Interviewer: A tryptophan on one of the target's strands meets both a strand and a helix of this 92-residue minibinder. The target is an NTP pyrophosphohydrolase from Bacillota, or possibly one domain of it.

The target sequence is: MWNVPAGKIKYDEIPIEGMYREAKEEINLDVEMLEELSVRNIKSKSGDEDIYRVVFTYLVKPKNDDISSLKLNDEHSEYAWVTKEDLNDPKYETLHDDIRNILLTKVFK

The starting binder is: GKSKKIPKEKIEKAYEILKKQFKENNEFVLEVEYELTKDGLKPDDGLDIYAPDALIQLLRFAYLKNKYEEGKITEEEEKEFEELIDRVLASA

Here is the predicted structure of the unmutated complex.
Amino acid sequence: MWNVPAGKIKYDEIPIEGMYREAKEEINLDVEMLEELSVRNIKSKSGDEDIYRVVFTYLVKPKNDDISSLKLNDEHSEYAWVTKEDLNDPKYETLHDDIRNILLTKVFK
Amino acid sequence: GKSKKIPKEKIEKAYEILKKQFKENNEFVLEVEYELTKDGLKPDDGLDIYAPDALIQLLRFAYLKNKYEEGKITEEEEKEFEELIDRVLASA
């Protein structure tokens, strides 16, 4: 199991621009956005501070079905792999049932 | 002769199988996050990838294949690569 790293999203990007850039940086893949699945507002705590996150979820596929450049960027490890079992982690309890179903039927078959 | 090595045809066959498996189920999900503060929305570190097993295996396979072809693969990585090849060939 790979460690869970995080990539930076630039403050001057809109979310879909960040998604395209991160996909290229982390797995060297140009992706096509098929669907904007959700925007979630999540309230959580870090220590005694309230933290609010806005999470953007996209369904994608390789642009033109082209995976010839697919390559893992192992130097920075700026991404997190989410497995089927990870969906049981409290972090993901805010996923809408529709999104969970898409993951279970299209991604985690 | 030549140094001992994994047969090239075996490597390529396994790679084609993995590419086909991913192409048959090539949709995946990406998440990006922003942190909302009292000063506004700011970027947060996060790209979550919800990927089918085929994509994860393909990425690992491509990484090991490149190191093998460049002569940079470690002994432990080469054993992992051989095992991965055998598993992929057995799954076909």

How do they fit together?

Designer: That tryptophan, target W81, touches binder I49, I56 and L59. The binder's first and third strands also pair with target strands through backbone hydrogen bonds. Every structure and effect on binding here is a model's prediction, not a measurement.

Interviewer: The first trial mutates the binder from P to W at position 43, where the second strand touches target K10 and Y11. What happens?

Designer: It ranks worse. Tryptophan adds target I9, but binder I49 loses its backbone bonds to target A80 and V82. The bulky ring may disturb pairing elsewhere.

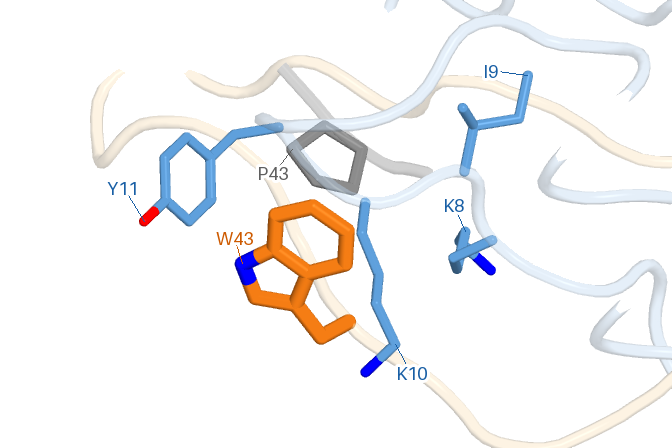
P to W at position 43 near target I9, K10 and Y11, with the old binder overlaid, the old side chain gray, the new orange and target residues blue. Each close-up shows one of several predicted models, with close polar atoms joined by dashes; only those that persist from model to model count as bonds in the text.

Interviewer: And L to Y at position 30, on the first strand against target M19 and V60?

Designer: The modelled interaction gets weaker. Tyrosine keeps the backbone bond to target Y58 but trades target V60 for A23, suggesting that leucine fits this nonpolar patch better.

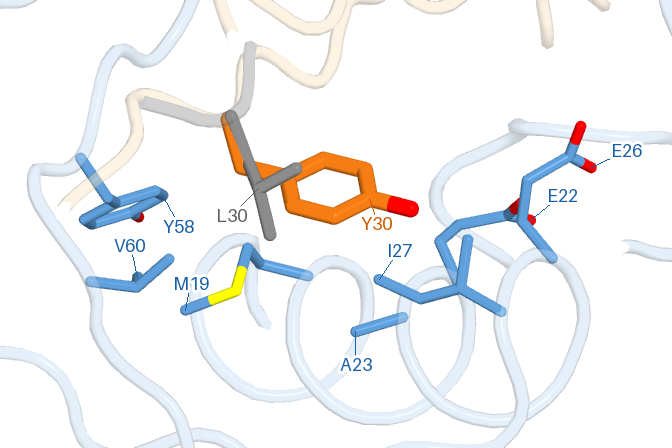
L to Y at position 30, with target M19, A23 and V60.

Interviewer: What about L to V at position 41, which rests on target V54?

Designer: It is predicted to be harmless, though it isn't kept. Valine only grazes target Y11, so the original contact seems dispensable.

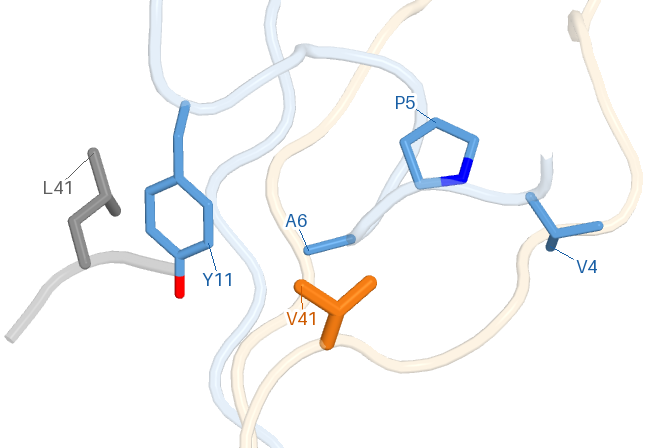
L to V at position 41, overlaid near target V4 and Y11.

Interviewer: N to Y at position 25, in a loop touching target K109?

Designer: That is predicted to be harmful. Tyrosine retains the contact, while binder I49 loses its hold on target W81 and V82. Nothing local explains this.

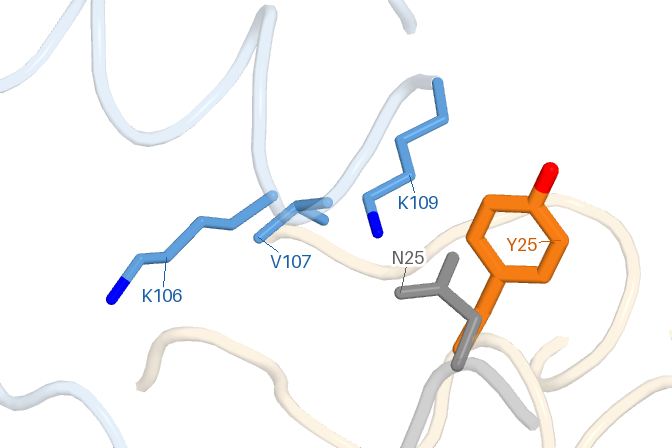
N to Y at position 25, beside target K109.

Interviewer: Next come E to K at position 27, L to F at position 30 and Y to N at position 50. What is being replaced?

Designer: Binder E27 forms a salt bridge with target K106, L30 touches target M19 and V60, and Y50 lies against target V82, L103 and F108. The mutant ranks far worse, with no reliable placement. Charge reversal and lost aromatic packing are plausible causes, but neither is isolated.

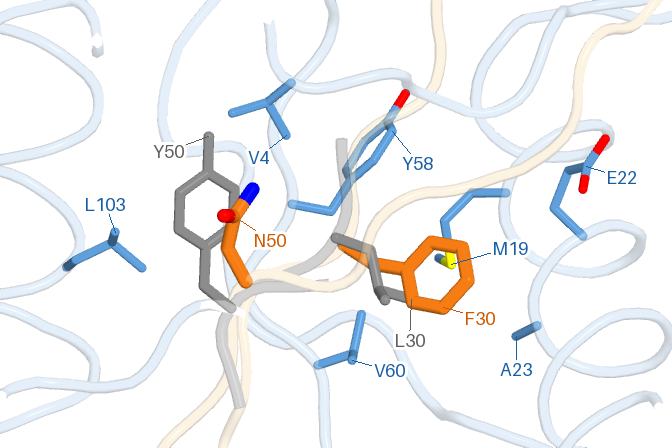
L to F at position 30 and Y to N at position 50, with target M19, V60 and L103.

Interviewer: A to L at position 51, which just brushes target W81, V82, V107 and F108?

Designer: By the model, it is far less likely to bind, and its position becomes uncertain. That part of the third strand probably lacks room for leucine.

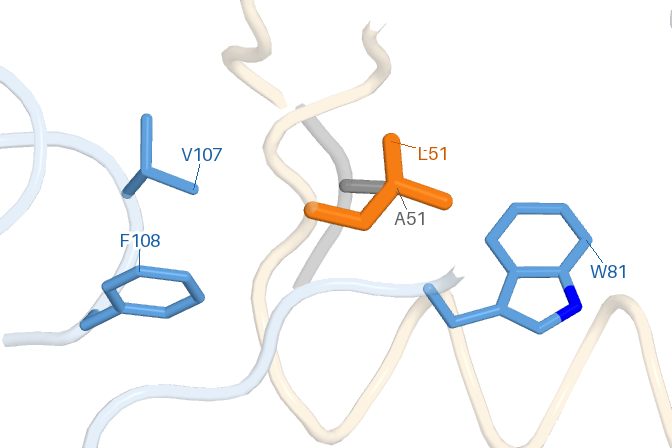
A to L at position 51, among target W81, V107 and F108.

Interviewer: How about E to G at position 31, I to Q at position 49 and L to A at position 58?

Designer: Binder E31 has a salt bridge to target R40 and a hydrogen bond to target T57. Binder I49 and L58 touch target W81 and L70 respectively. The modelled interaction gets much weaker, leaving no dependable arrangement. Lost packing, lost charge pairing or glycine's flexibility could each contribute.

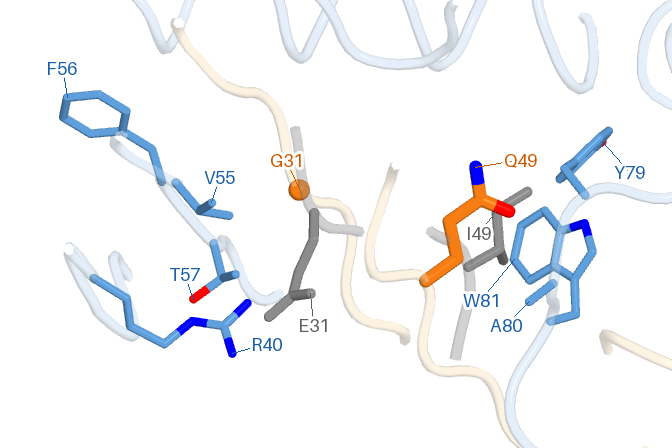
I to Q at position 49 and E to G at position 31, with target R40, T57 and W81.

Interviewer: And L to Q at position 36, P to I at position 43 and D to Q at position 44?

Designer: Binder L36 pairs with target Y52, P43 touches target K10 and Y11, and D44 skims target G7 and R53. The ranking hardly moves, so the start remains the running best. Binder Q36 preserves the pairing, I43 meets target I9 and K10, and Q44 grazes target E22. Position 36 may be tolerant because its hydrogen bonding uses the backbone.

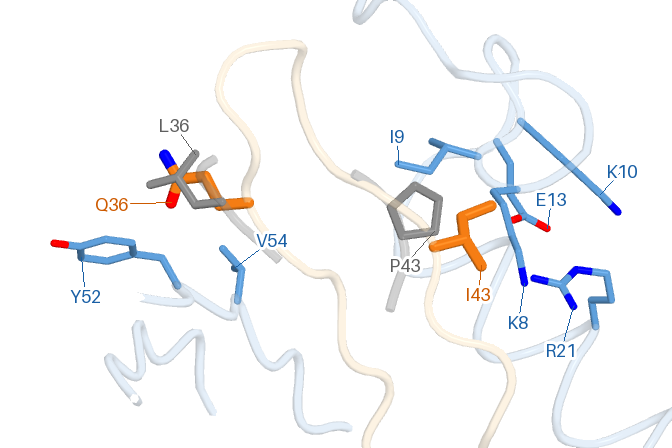
P to I at position 43 and L to Q at position 36, with target I9, K10 and Y52.

Interviewer: L to F at position 55, on the second helix against target L70?

Designer: It ranks better and becomes the running best. Phenylalanine keeps that contact, binder L58 gains target I67, and binder F28 trades target I27 for P62. The ring may subtly reseat its neighbours.

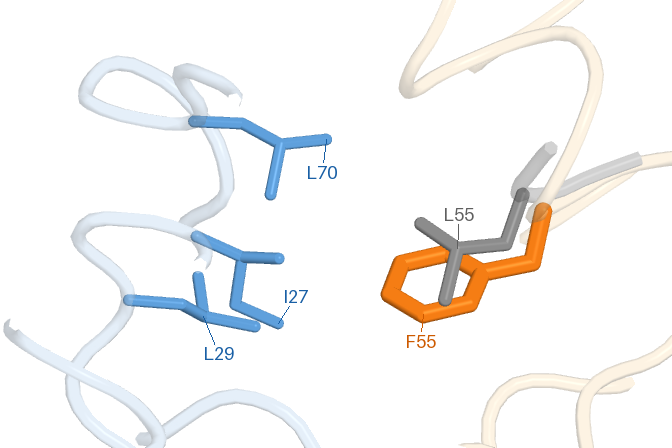
L to F at position 55, with target I27, L29 and L70.

Interviewer: L to F at position 58, now touching target I67 and L70?

Designer: This is predicted to be very harmful, and the binder cannot be placed with confidence. The ring probably crowds a space that leucine already fills.

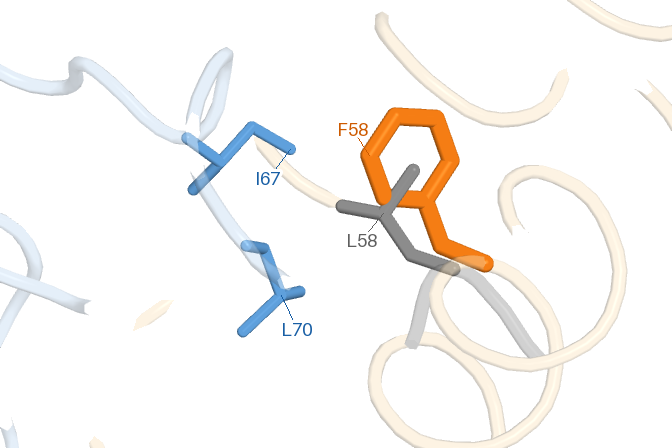
L to F at position 58, beside target I67 and L70.

Interviewer: L to H at position 41, again replacing the leucine on target V54?

Designer: It ranks worse. Histidine finds no lasting partner, and binder Y34 loses contacts with target E13 and P15. Since valine is tolerated, the polar ring may be the problem.

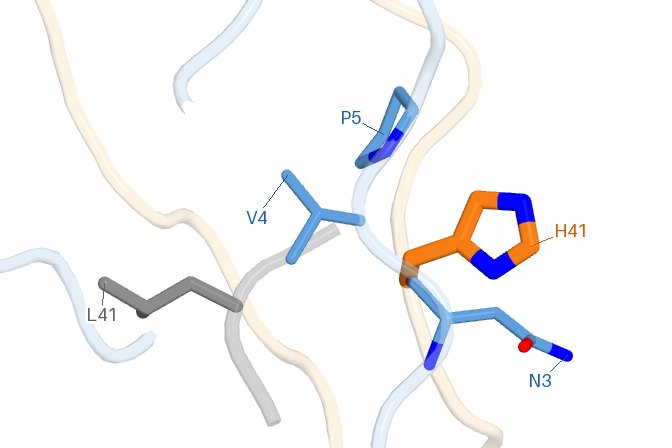
L to H at position 41, overlaid near target N3, V4 and P5.

Interviewer: What of K to R at position 19, E to M at position 33 and L to Y at position 59?

Designer: Binder K19 touches target I67, E33 forms a salt bridge with target R53, and binder L59 nestles among target I27, L70, L72 and W81. Binding becomes far less likely, by the model, with no trustworthy complex. Crowding that pocket or removing the salt bridge might be responsible.

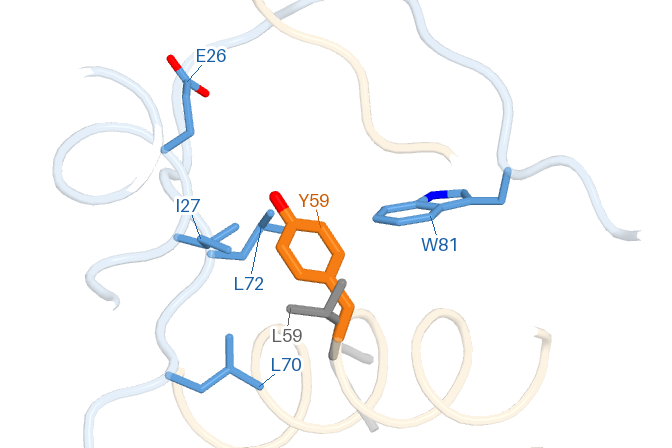
L to Y at position 59, among target I27, L70, L72 and W81.

Interviewer: Then L to E at position 36, D to R at position 48 and N to D at position 66?

Designer: Binder L36 pairs with target Y52, D48 touches target V82, and N66 brushes target K71. The set is predicted to be helpful and joins F55 in the running best. Binder E36 keeps its pairing and adds a salt bridge to target K8. Binder R48 stays on target V82, though near the similarly charged target R40, and binder D66 has no steady partner. The bridge may help, but it isn't tested alone.

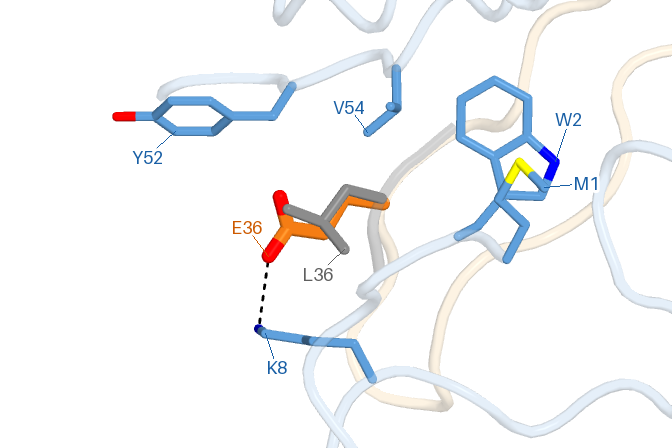
L to E at position 36, with target K8 and Y52.

Interviewer: V to E at position 32, which lies against target M19 and E22?

Designer: It ranks about the same and isn't kept. Pairing with target F56 survives, and a new hydrogen bond to target M19's backbone perhaps offsets repulsion from target E22.

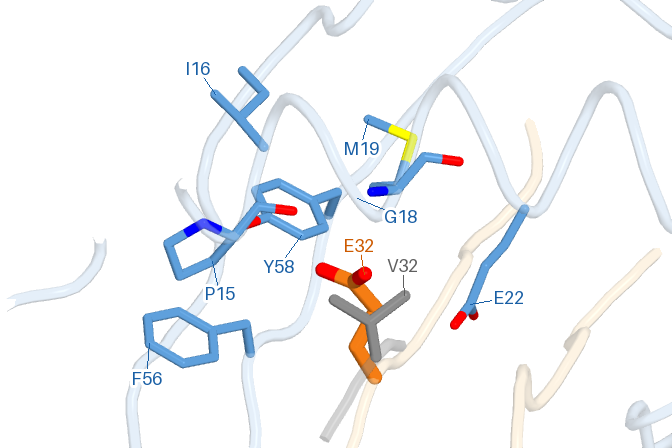
V to E at position 32, with target M19, E22 and F56.

Interviewer: How do V to E at position 29, L to Y at position 41 and Y to R at position 63 fare?

Designer: Binder V29 sits among target L37, L59 and L103, L41 now touches target V4 and I9, and Y63 has no steady contact. The modelled interaction gets far weaker. Binder E29 meets target L37, T57 and L103, Y41 reaches target V54, and R63 touches target L72. Binder L47 loses its backbone bonds to target E78 and A80. Placing a charge among leucines is one possible cause.

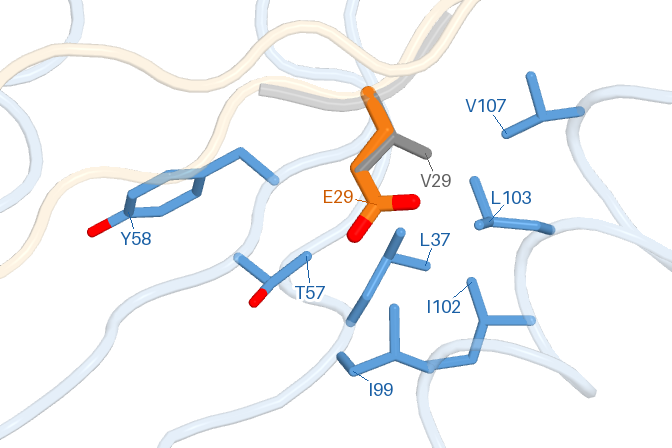
V to E at position 29, with target L37, T57 and L103.

Interviewer: N to G at position 26, L to P at position 41 and R to S at position 48?

Designer: Binder N26 touches target P62 and hydrogen-bonds to target D65, L41 meets target V4 and I9, and R48 rests on target V82. Together the mutations rank far worse. Glycine and proline make only glancing contact, while serine bonds to target P5's backbone. Proline may distort the second strand, though the effects can't be separated.

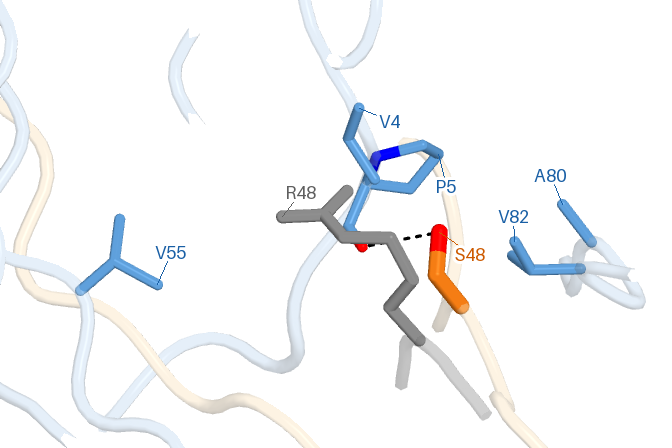
R to S at position 48, with target P5 and V82.

Interviewer: And E to I at position 27, I to E at position 49 and L to I at position 59?

Designer: Binder E27 touches target L34, while binder I49 and L59 both contact target W81. The combination is predicted to be very harmful, and no convincing arrangement emerges. A charge or a differently branched side chain beside that tryptophan could spoil the packing.

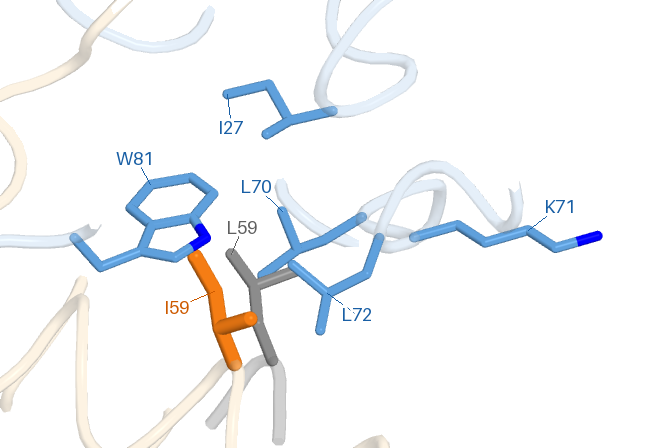
L to I at position 59, among target I27, L70, L72 and W81.

Interviewer: What about L to Y at position 30, L to V at position 41 and L to A at position 59?

Designer: Those leucines touch target M19 and V60, target V4 and I9, and the target W81 pocket, respectively. The model finds the mutant much less likely to bind and cannot place it reliably. The tyrosine is already unfavorable alone, and alanine probably leaves the pocket underfilled.

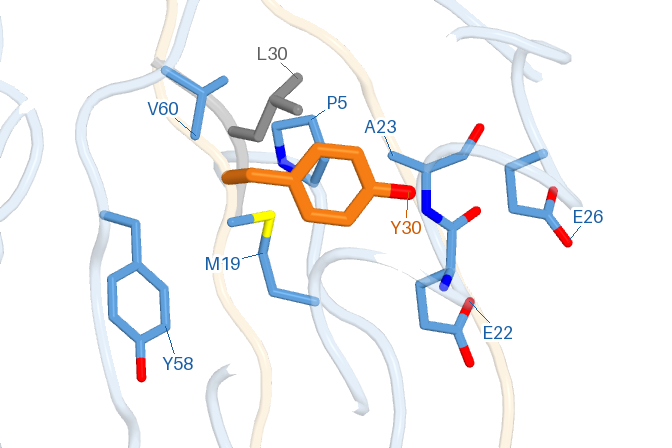
L to Y at position 30, with target M19, Y58 and V60.

Interviewer: N to P at position 26, F to L at position 55 and E to N at position 70?

Designer: Binder N26 contacts target P62 and D65, F55 touches target I27, L70 and W81, and E70 has no regular partner. The modelled interaction gets stronger, and all three are kept. Proline gives up the hydrogen bond, leucine retains target L70, and asparagine remains unpartnered. Binder F28 gains target I27, and A51 settles against target W81. Proline may stiffen the loop, but no single mutation can take the credit. Phenylalanine at 55 appears unnecessary in this setting.

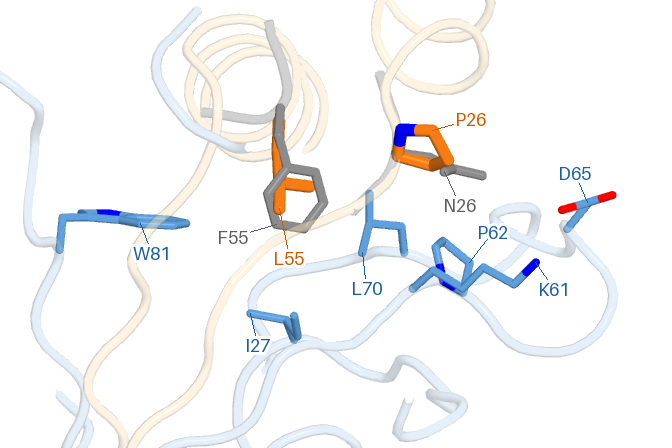
N to P at position 26 and F to L at position 55, with target P62, D65, L70 and W81.

Interviewer: Which design is best overall?

Designer: That one, which ranks far better than the start and has a confidently predicted interface. It carries P26, E36, R48, D66 and N70, with position 55 back to leucine.

Its sequence is: GKSKKIPKEKIEKAYEILKKQFKENPEFVLEVEYEETKDGLKPDDGLRIYAPDALIQLLRFAYLKDKYENGKITEEEEKEFEELIDRVLASA

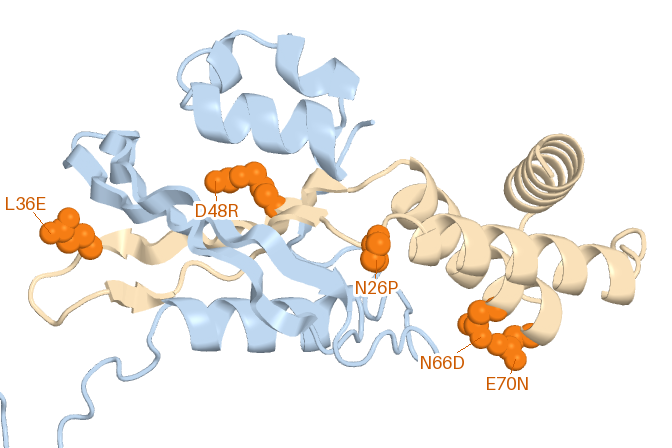
The final complex, with the target pale blue, the binder pale orange and side chains that differ from the start as orange spheres.

Interviewer: So what does this target want from a binder?

Designer: The predictions favor extended strand pairing, with binder positions 28 to 36 along target Y52 to V60, and binder L47 and I49 along target E78 to V82. The best design keeps nonpolar F28, V29 and L30 against hydrophobic patches, acidic E31 and E33 opposite target R40 and R53, and aromatic Y50 against target L103 and F108. Around target W81 and L70, the predictions favor a small alanine at binder position 51, leucine or phenylalanine at 55, and leucine at 58. Binder I49 and L59 also look worth preserving, although their evidence, like that for 29, 31, 33 and 50, comes from combined mutations.

Binder positions 32 and 36 can accept glutamate. The predictions argue against leucine at 51, phenylalanine at 58, tyrosine at 25 or 30, tryptophan at 43 and histidine at 41, and more tentatively against charges at the nonpolar positions 29 and 49.